# Side-chain swaps in a minibinder for YybR

The target is YybR, a putative bacterial HTH-type transcriptional regulator.

Target sequence: MAKKKKAARPASKRATKPASKPCPTRRSPCPIACTLDVIGDRWTLLVVRDLFLGRTRFKEFTASPESIPTNILSERLQRLLQSGVIKQVPASDGSKRLAYELTDKGDALRPLIKAVTKWGLQWEEGTRIGMTPLEK

Starting binder: SEQAYIDYVNRNADFLERQHSNPKILKKVKRIRKKFIRLIREYPDLFEEVIKEFDLEVADIMFMKN

Here is the predicted structure of the unmutated complex.
């Protein structure tokens, strides 16, 4: 005779994670959806790519082969700043101009950008890793 | 042409060498350059397959921490 109280998986399972910050504008708590709210457009991962390749300045991002419009680039850099993916720092050349750097949060995108690159190479015909077209 | 593929390998290897200062990474880039130039010459009917494998190796290195 079983007299066990029927307890669903207890809510007392160790949920030691700190209280989540408010997310009043999020469409869902899904981590994929939240990630896409930060990087899920046709431009933002290209800026992240360029940061990983050592680009740090606004003009360098505009020189990318995809020709990012400057108003779009400004908005995407602001979103990356506000989300904590990048920060502004003094330029490494000693000038008074500011540059952009990946934060620890931004650097954690490294496995993702590599996976996206490899997927494109494997599944999208005609893609190449180099910036210069292959000549015949 | 074979030379166009060799030039492609050399351009990307040169780029990786400029991007990295870690001696272990630079040694890997040197090995990849030699390997793929040899494969291009050895397997002329497989240039597309060889270049695809080369690009995958470059992708592994391109995003390594310096």
């Amino acid at each position: 005779m079983a007299k066990k109280k029927k307890a669903a998986r207890p809510a007392s399972k160790r949920a030691t994670k700190p209280a989540s910050k408010p997310c009043p504008t999020r469409r869902s708590p899904c981590p994929i959806a939240c990630t896409l709210d930060v990087i899920g457009d046709r431009w933002t991962l290209l800026v992240v790519r360029d940061l990983f390749l050592g680009r740090t300045r606004f003009k360098e991002f505009t020189a990318s082969p995809e020709s990012i419009p400057t108003n779009i680039l400004s908005e995407r850099l602001q979103r990356l700043l506000q989300s904590g993916v990048i920060k502004q720092v003094p330029a490494s050349d000693g000038s008074k101009r500011l540059a952009y750097e990946l934060t620890d949060k931004g650097d954690a995108l490294r496995p993702l950008i590599k996976a996206v690159t490899k997927w494109g190479l494997q599944w999208e015909e005609g893609t190449r890793i180099g910036m210069t077209p292959l000549e015949k | 042409s074979e030379q166009a593929y060799i030039d492609y390998v050399n351009r990307n290897a040169d780029f990786l060498e400029r991007q990295h200062s870690n001696p272990k990474i630079l040694k890997k880039v040197k090995r990849i350059r030699k390997k793929f130039i040899r494969l291009i010459r050895e397997y002329p009917d497989l240039f597309e397959e060889v270049i695809k494998e080369f690009d995958l190796e470059v992708a592994d290195i391109m995003f390594m921490k310096n």

All structures and binding outcomes here are computer predictions, not measurements.

## The binder's tail and helix 3

The first design, Y8H+F63H, makes the modelled interaction much weaker and yields no reliable pose. In the starting binder, Y8 in helix 1 lies against target R128 and L134, while F63 in the tail loop nestles among target R49, F52, I113, K114 and T117. Histidine is smaller and more polar, so it probably suits these largely nonpolar contacts less well.

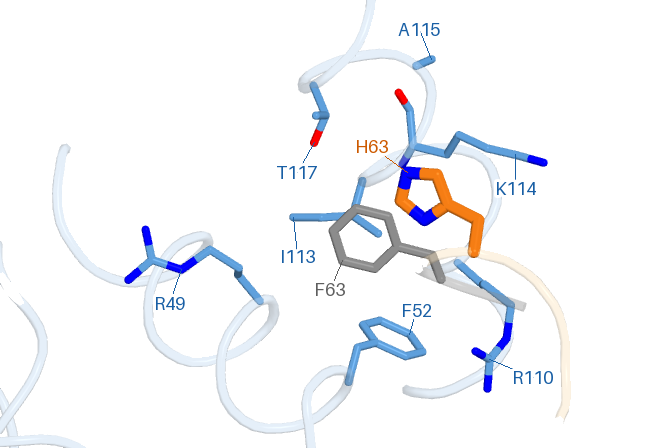
F63H overlaid on the starting pose near target F52, I113 and K114, with the old side chain gray, the new one orange and target residues blue. Each close-up shows one of several predicted models, with close polar atoms joined by dashes; the text goes by what most predictions agree on, which may be fewer bonds.

A4H+D60Q+K65E, also made from the starting binder, is predicted to be harmful. A4 only grazes the target, but D60 and K65 form salt bridges with target K118 and D107. The swaps neutralize one charge and reverse the other, which may explain why no dependable pose emerges.

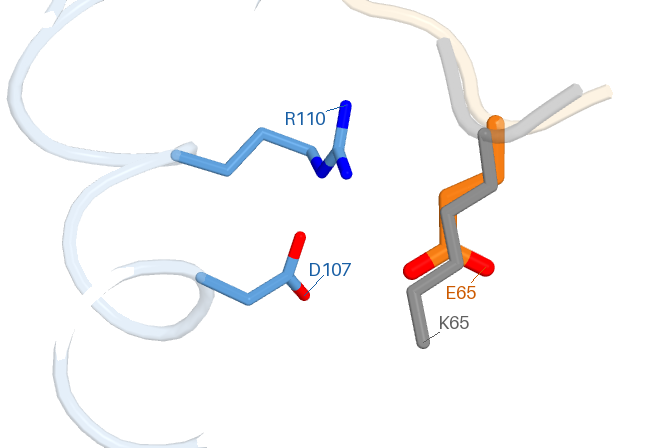
K65E beside target D107 and R110.

With K52V+V58L+K65V, the modelled interaction gets weaker and the pose is uncertain. Valine cannot reproduce K65's salt bridge or, through its side chain, K52's hydrogen bond to the backbone of target Q122. Leucine also adds bulk where V58 meets target I129.

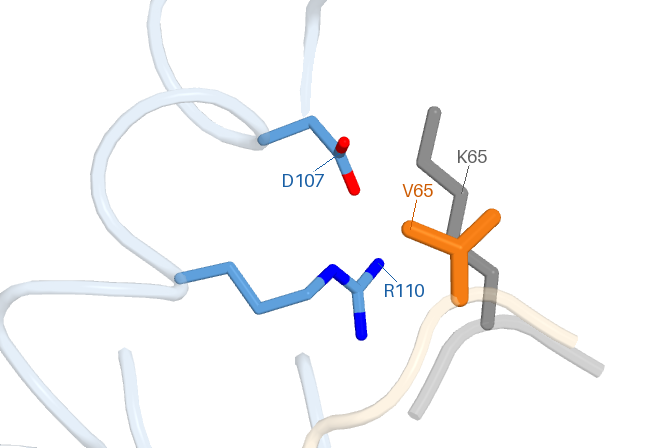
K65V beside target D107 and R110.

## Around target R128 and I129

Y8V+I51L+M62Q is predicted to be harmful. V8 merely brushes target R128, losing tyrosine's hydrogen bond to the target I129 backbone. L51 gives up isoleucine's contact with R128, and Q62 keeps target L53 but loses I129. Binder D55 gains a salt bridge to R128, apparently too little to offset the thinner packing.

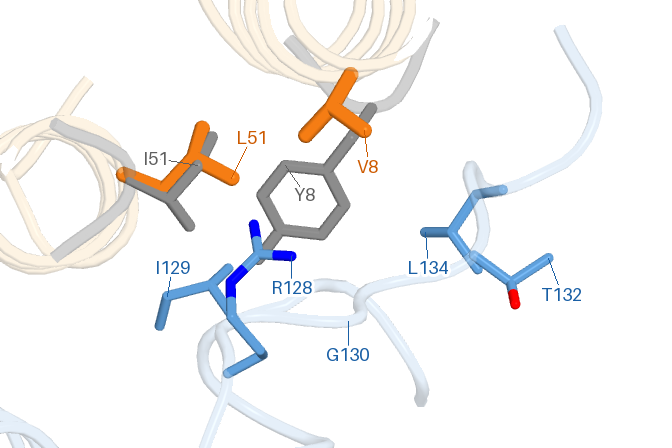
Y8V+I51L near target R128, I129 and L134.

The modelled interaction also weakens with Y5K+Y8F. K5 loses tyrosine's contact with target L134. F8 still rests on target R128, but it no longer reaches L134 and has no hydroxyl to offer the I129 backbone. Binder I51 slips off R128 as well.

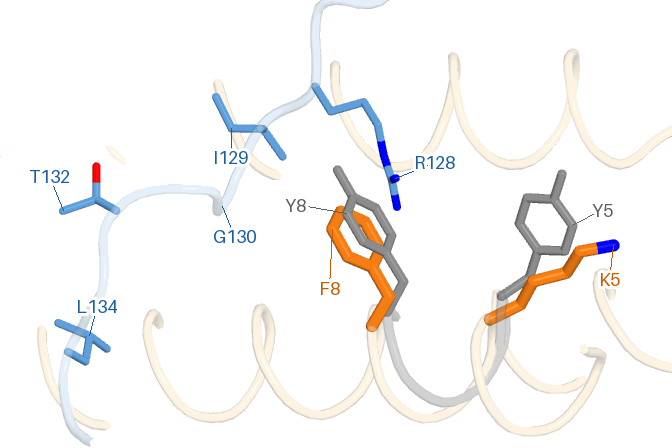
Y5K+Y8F near target R128, I129 and L134.

## Facing the target's K114–L121 stretch

K52A+A59W is predicted to be very harmful, leaving no credible pose. Alanine removes K52's reach to target Q122. A59, in helix 3, lightly touches target K114, T117, K118, L121 and I129, and a site so enclosed probably has no room for tryptophan.

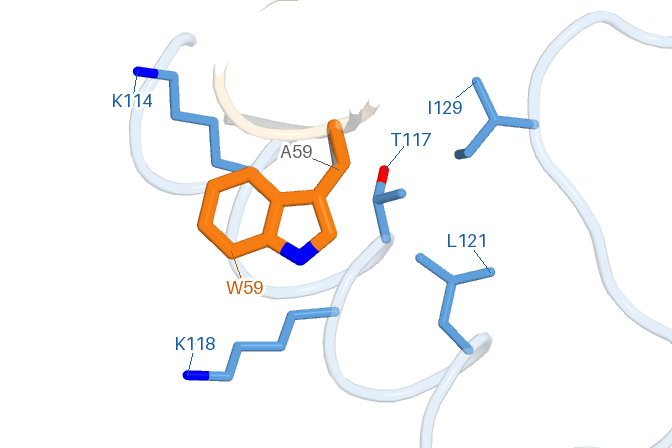
A59W among target K114, T117, K118, L121 and I129.

S1P+F63L makes the modelled interaction much weaker, again without a trustworthy pose. S1 has no lasting target contact, so suspicion falls on F63L. Leucine is hydrophobic, but may not fill the space by target F52 and I113 as a flat ring does. The starting binder remains the best design so far.

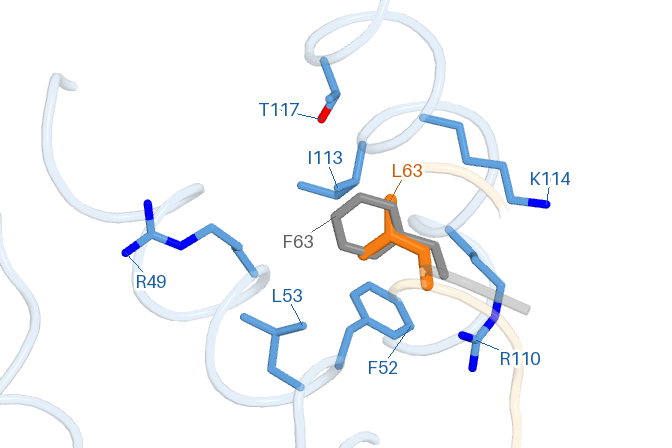
F63L near target F52, I113, K114 and T117.

## Helices 1 and 3 along the target's C-terminal loop

With Y8Q+H20F, the modelled interaction gets stronger. Q8 only skims target R128 and I129, binder Y5 leaves target L134, and position 20 makes no steady contact before or after. However, binder N12 now hydrogen-bonds to the backbone of target I129 and M131, and binder M62 gains contact with M131. The loop may be settling differently against the binder, though neither swap is tested alone. This becomes the best design so far.

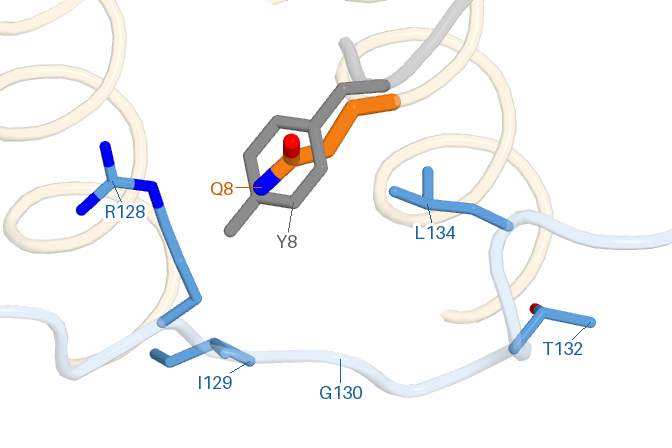
Y8Q near target R128, I129 and L134.

Added to it, I51E+M62W is predicted to be very harmful. E51 forms a salt bridge with target R128, but binder E48 loses its own. W62 keeps target L53 and I129 while losing M131, and N12's backbone hydrogen bonds vanish. A rigid ring may fit this loop less well than flexible methionine.

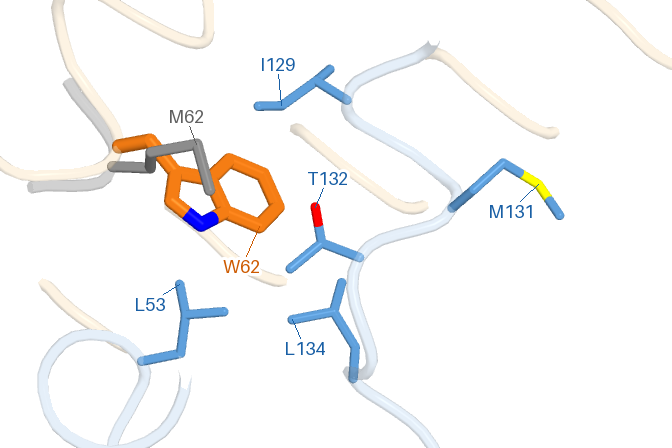
M62W near target L53, I129 and M131.

R11F+D55H weakens the modelled interaction. F11 rests on target G130 and T132, where arginine made little contact, and H55 keeps aspartate's contacts with target L121 and I129 while adding R128. Yet binder N12 and F15 lose contacts with target M131, and E48's salt bridge goes. Local gains can evidently come with losses nearby.

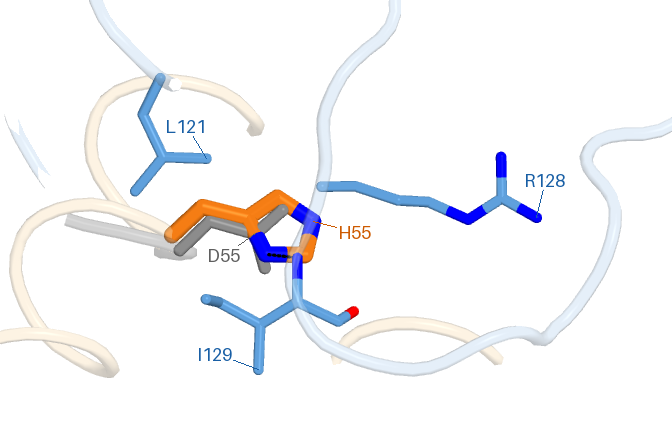
D55H beside target L121, R128 and I129.

Q8W+D60Y+F63L is predicted to be very harmful, and no reliable pose results. It puts a large ring at the lightly touching position 8, removes D60's salt bridge to target K118, and takes F63's ring away from target F52 and I113. Any of these could contribute.

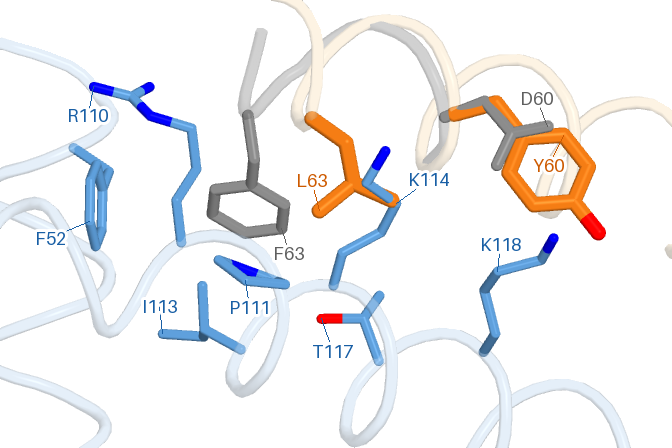
D60Y+F63L overlaid on the earlier pose, near target F52, I113 and K118.

The modelled interaction gets weaker with E48P+I51T+D55E. P48 and T51 both lose contact with target R128, and proline may also disturb helix 3. E55 preserves aspartate's contacts and reaches R128, but binder N12 again loses its hydrogen bonds to the target backbone.

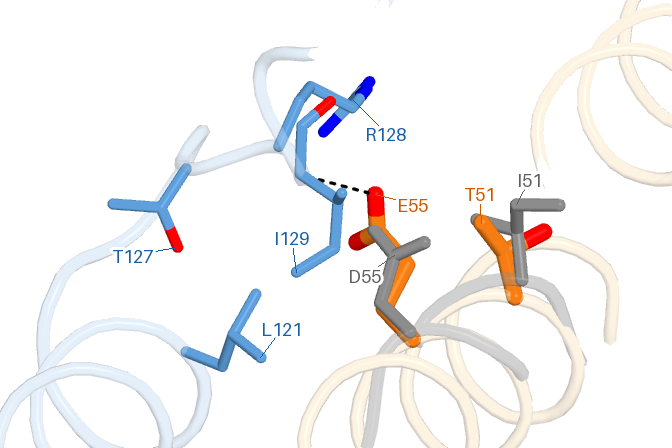
I51T+D55E near target L121, R128 and I129.

## The patches at target L53 and L121

Q8M+Q19F+L56F makes the modelled interaction much stronger. M8 lies against target R128, which glutamine only skimmed. F19 replaces a polar contact on target L53 with a hydrophobic one, and F56 extends leucine's coverage of target K118 and L121 to Q122. Binder F15 gains target T132 and P133, and K52 bonds to the target T127 backbone, although E48's salt bridge is lost. Broader nonpolar packing is a plausible explanation. All three swaps carry forward in the new best design so far.

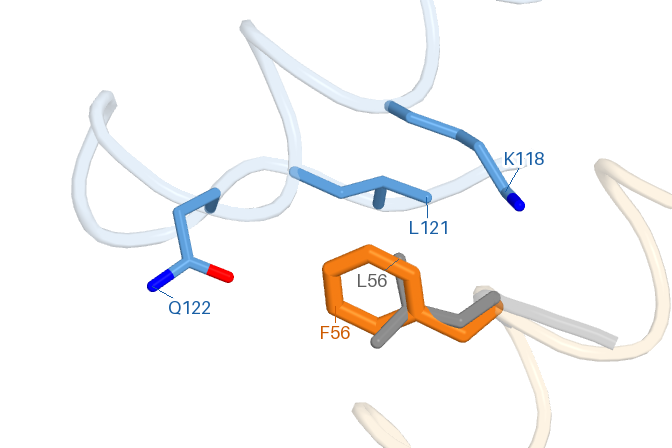
L56F against target K118, L121 and Q122.

L16Y+A59V+M64W is predicted to be very harmful. Y16 moves from leucine's partner, target M131, to I129. V59 presses on target K114, T117, K118 and I129, which alanine only grazed, while W64 keeps the backbone hydrogen bond to target R110. The binder shifts and F15 loses target T132, P133 and L134, suggesting that added bulk displaces it.

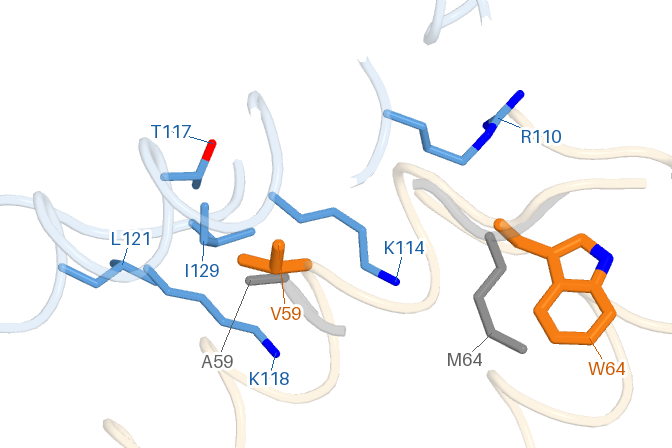
A59V+M64W near target R110, K114, T117 and K118.

With F56L+M64L, the modelled interaction gets weaker. L56 touches the same target residues as phenylalanine, and L64 retains the backbone bond to target R110, but binder K52 loses its hydrogen bonds to target T127. The contacts at the swapped positions do not explain the decline.

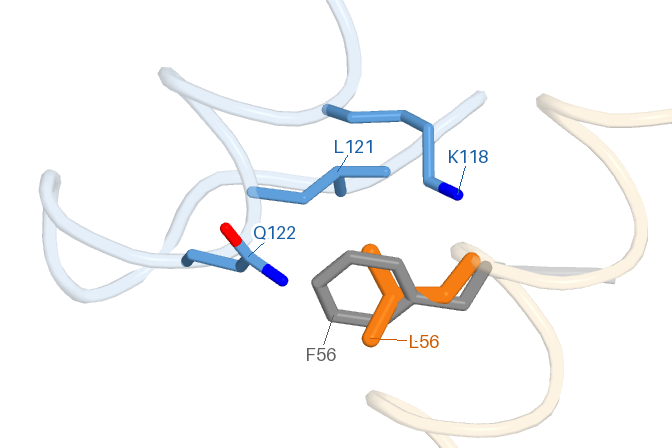
F56L against target K118, L121 and Q122.

## From target M131 to K118

M8Q+N12Y is predicted to be very harmful. Q8 trades packing on target R128 for a hydrogen bond, and Y12 still bonds to the target I129 backbone. Binder F15 and L16, however, lose target P133 and M131 respectively. Glutamine was tolerated at position 8 earlier, so tyrosine crowding the loop is a reasonable guess.

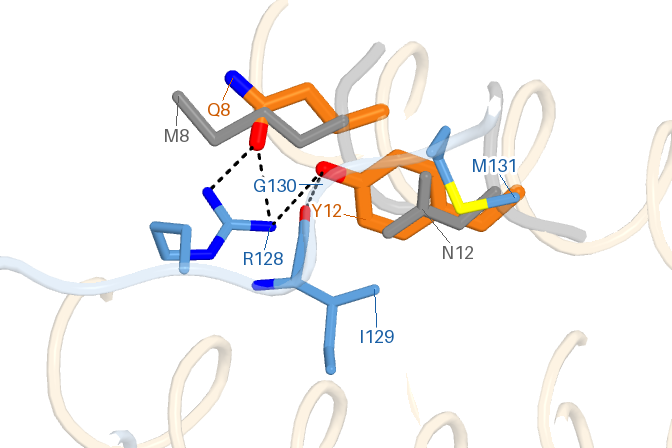
M8Q+N12Y near target R128, I129 and M131.

The modelled interaction becomes much weaker with V50L+M62Q, and the pose is unresolved. V50 makes no steady target contact, though leucine could alter the binder's own packing. M62 lies against target L53, I129 and M131, a hydrophobic cluster likely to suit glutamine's polar amide poorly.

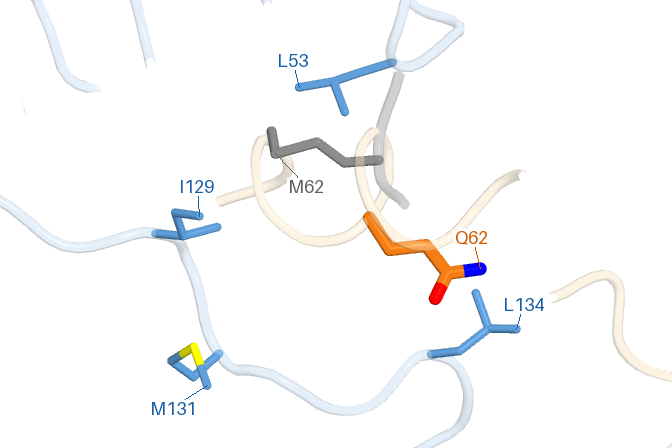
M62Q among target L53, I129 and M131.

F19K+R31K+F56N is predicted to be very harmful. Position 31, in helix 2, has no steady target contact either way. K19 exchanges packing on target L53 for a hydrogen bond to the target F52 backbone, and N56 exchanges the ring's broad contact for hydrogen bonds to target K118. Binder M8 and N12 also lose target R128 and I129. The new polar bonds seem a poor substitute for nonpolar packing.

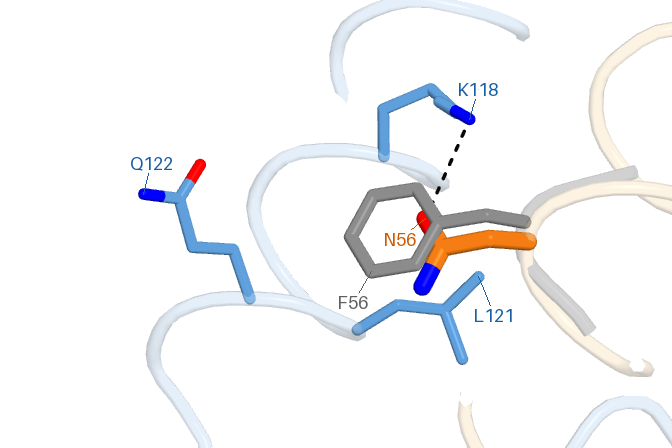
F56N beside target K118, L121 and Q122.

## What YybR wants from a binder

The best design overall comes from Q8M+Q19F+L56F and differs from the start by Y8M+Q19F+H20F+L56F. Its predicted interaction is much stronger than the starting binder's, and its interface is modelled with confidence.

Final binder: SEQAYIDMVNRNADFLERFFSNPKILKKVKRIRKKFIRLIREYPDLFEEVIKEFDFEVADIMFMKN

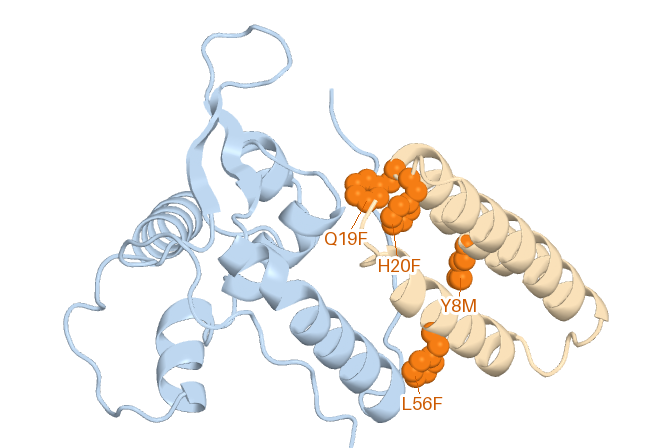
The whole final complex, with the target pale blue, the binder pale orange and side chains that differ from the start as orange spheres.

Because swaps always come in groups, individual preferences are inferences. The predictions favor aromatic rings at binder position 63, against target F52, I113 and K114; at 56, against target K118, L121 and Q122; and at 15 and 19, around target L53. Aliphatic side chains complete the packing: M8 and I51 on target R128, L16 on target M131, V58 on target I129, and M62 across target L53, I129 and M131.

Around this surface, the predictions favor keeping binder D55, D60 and K65, which pair with target R128, K118 and D107. Binder N12 and K52 supply hydrogen bonds to the target backbone, and the binder's tail backbone bonds to target R110.

They argue against enlarging binder positions 12 or 59, replacing F63 or M62, removing the salt-bridging charges of D60 and K65, or trading hydrophobic packing for isolated hydrogen bonds.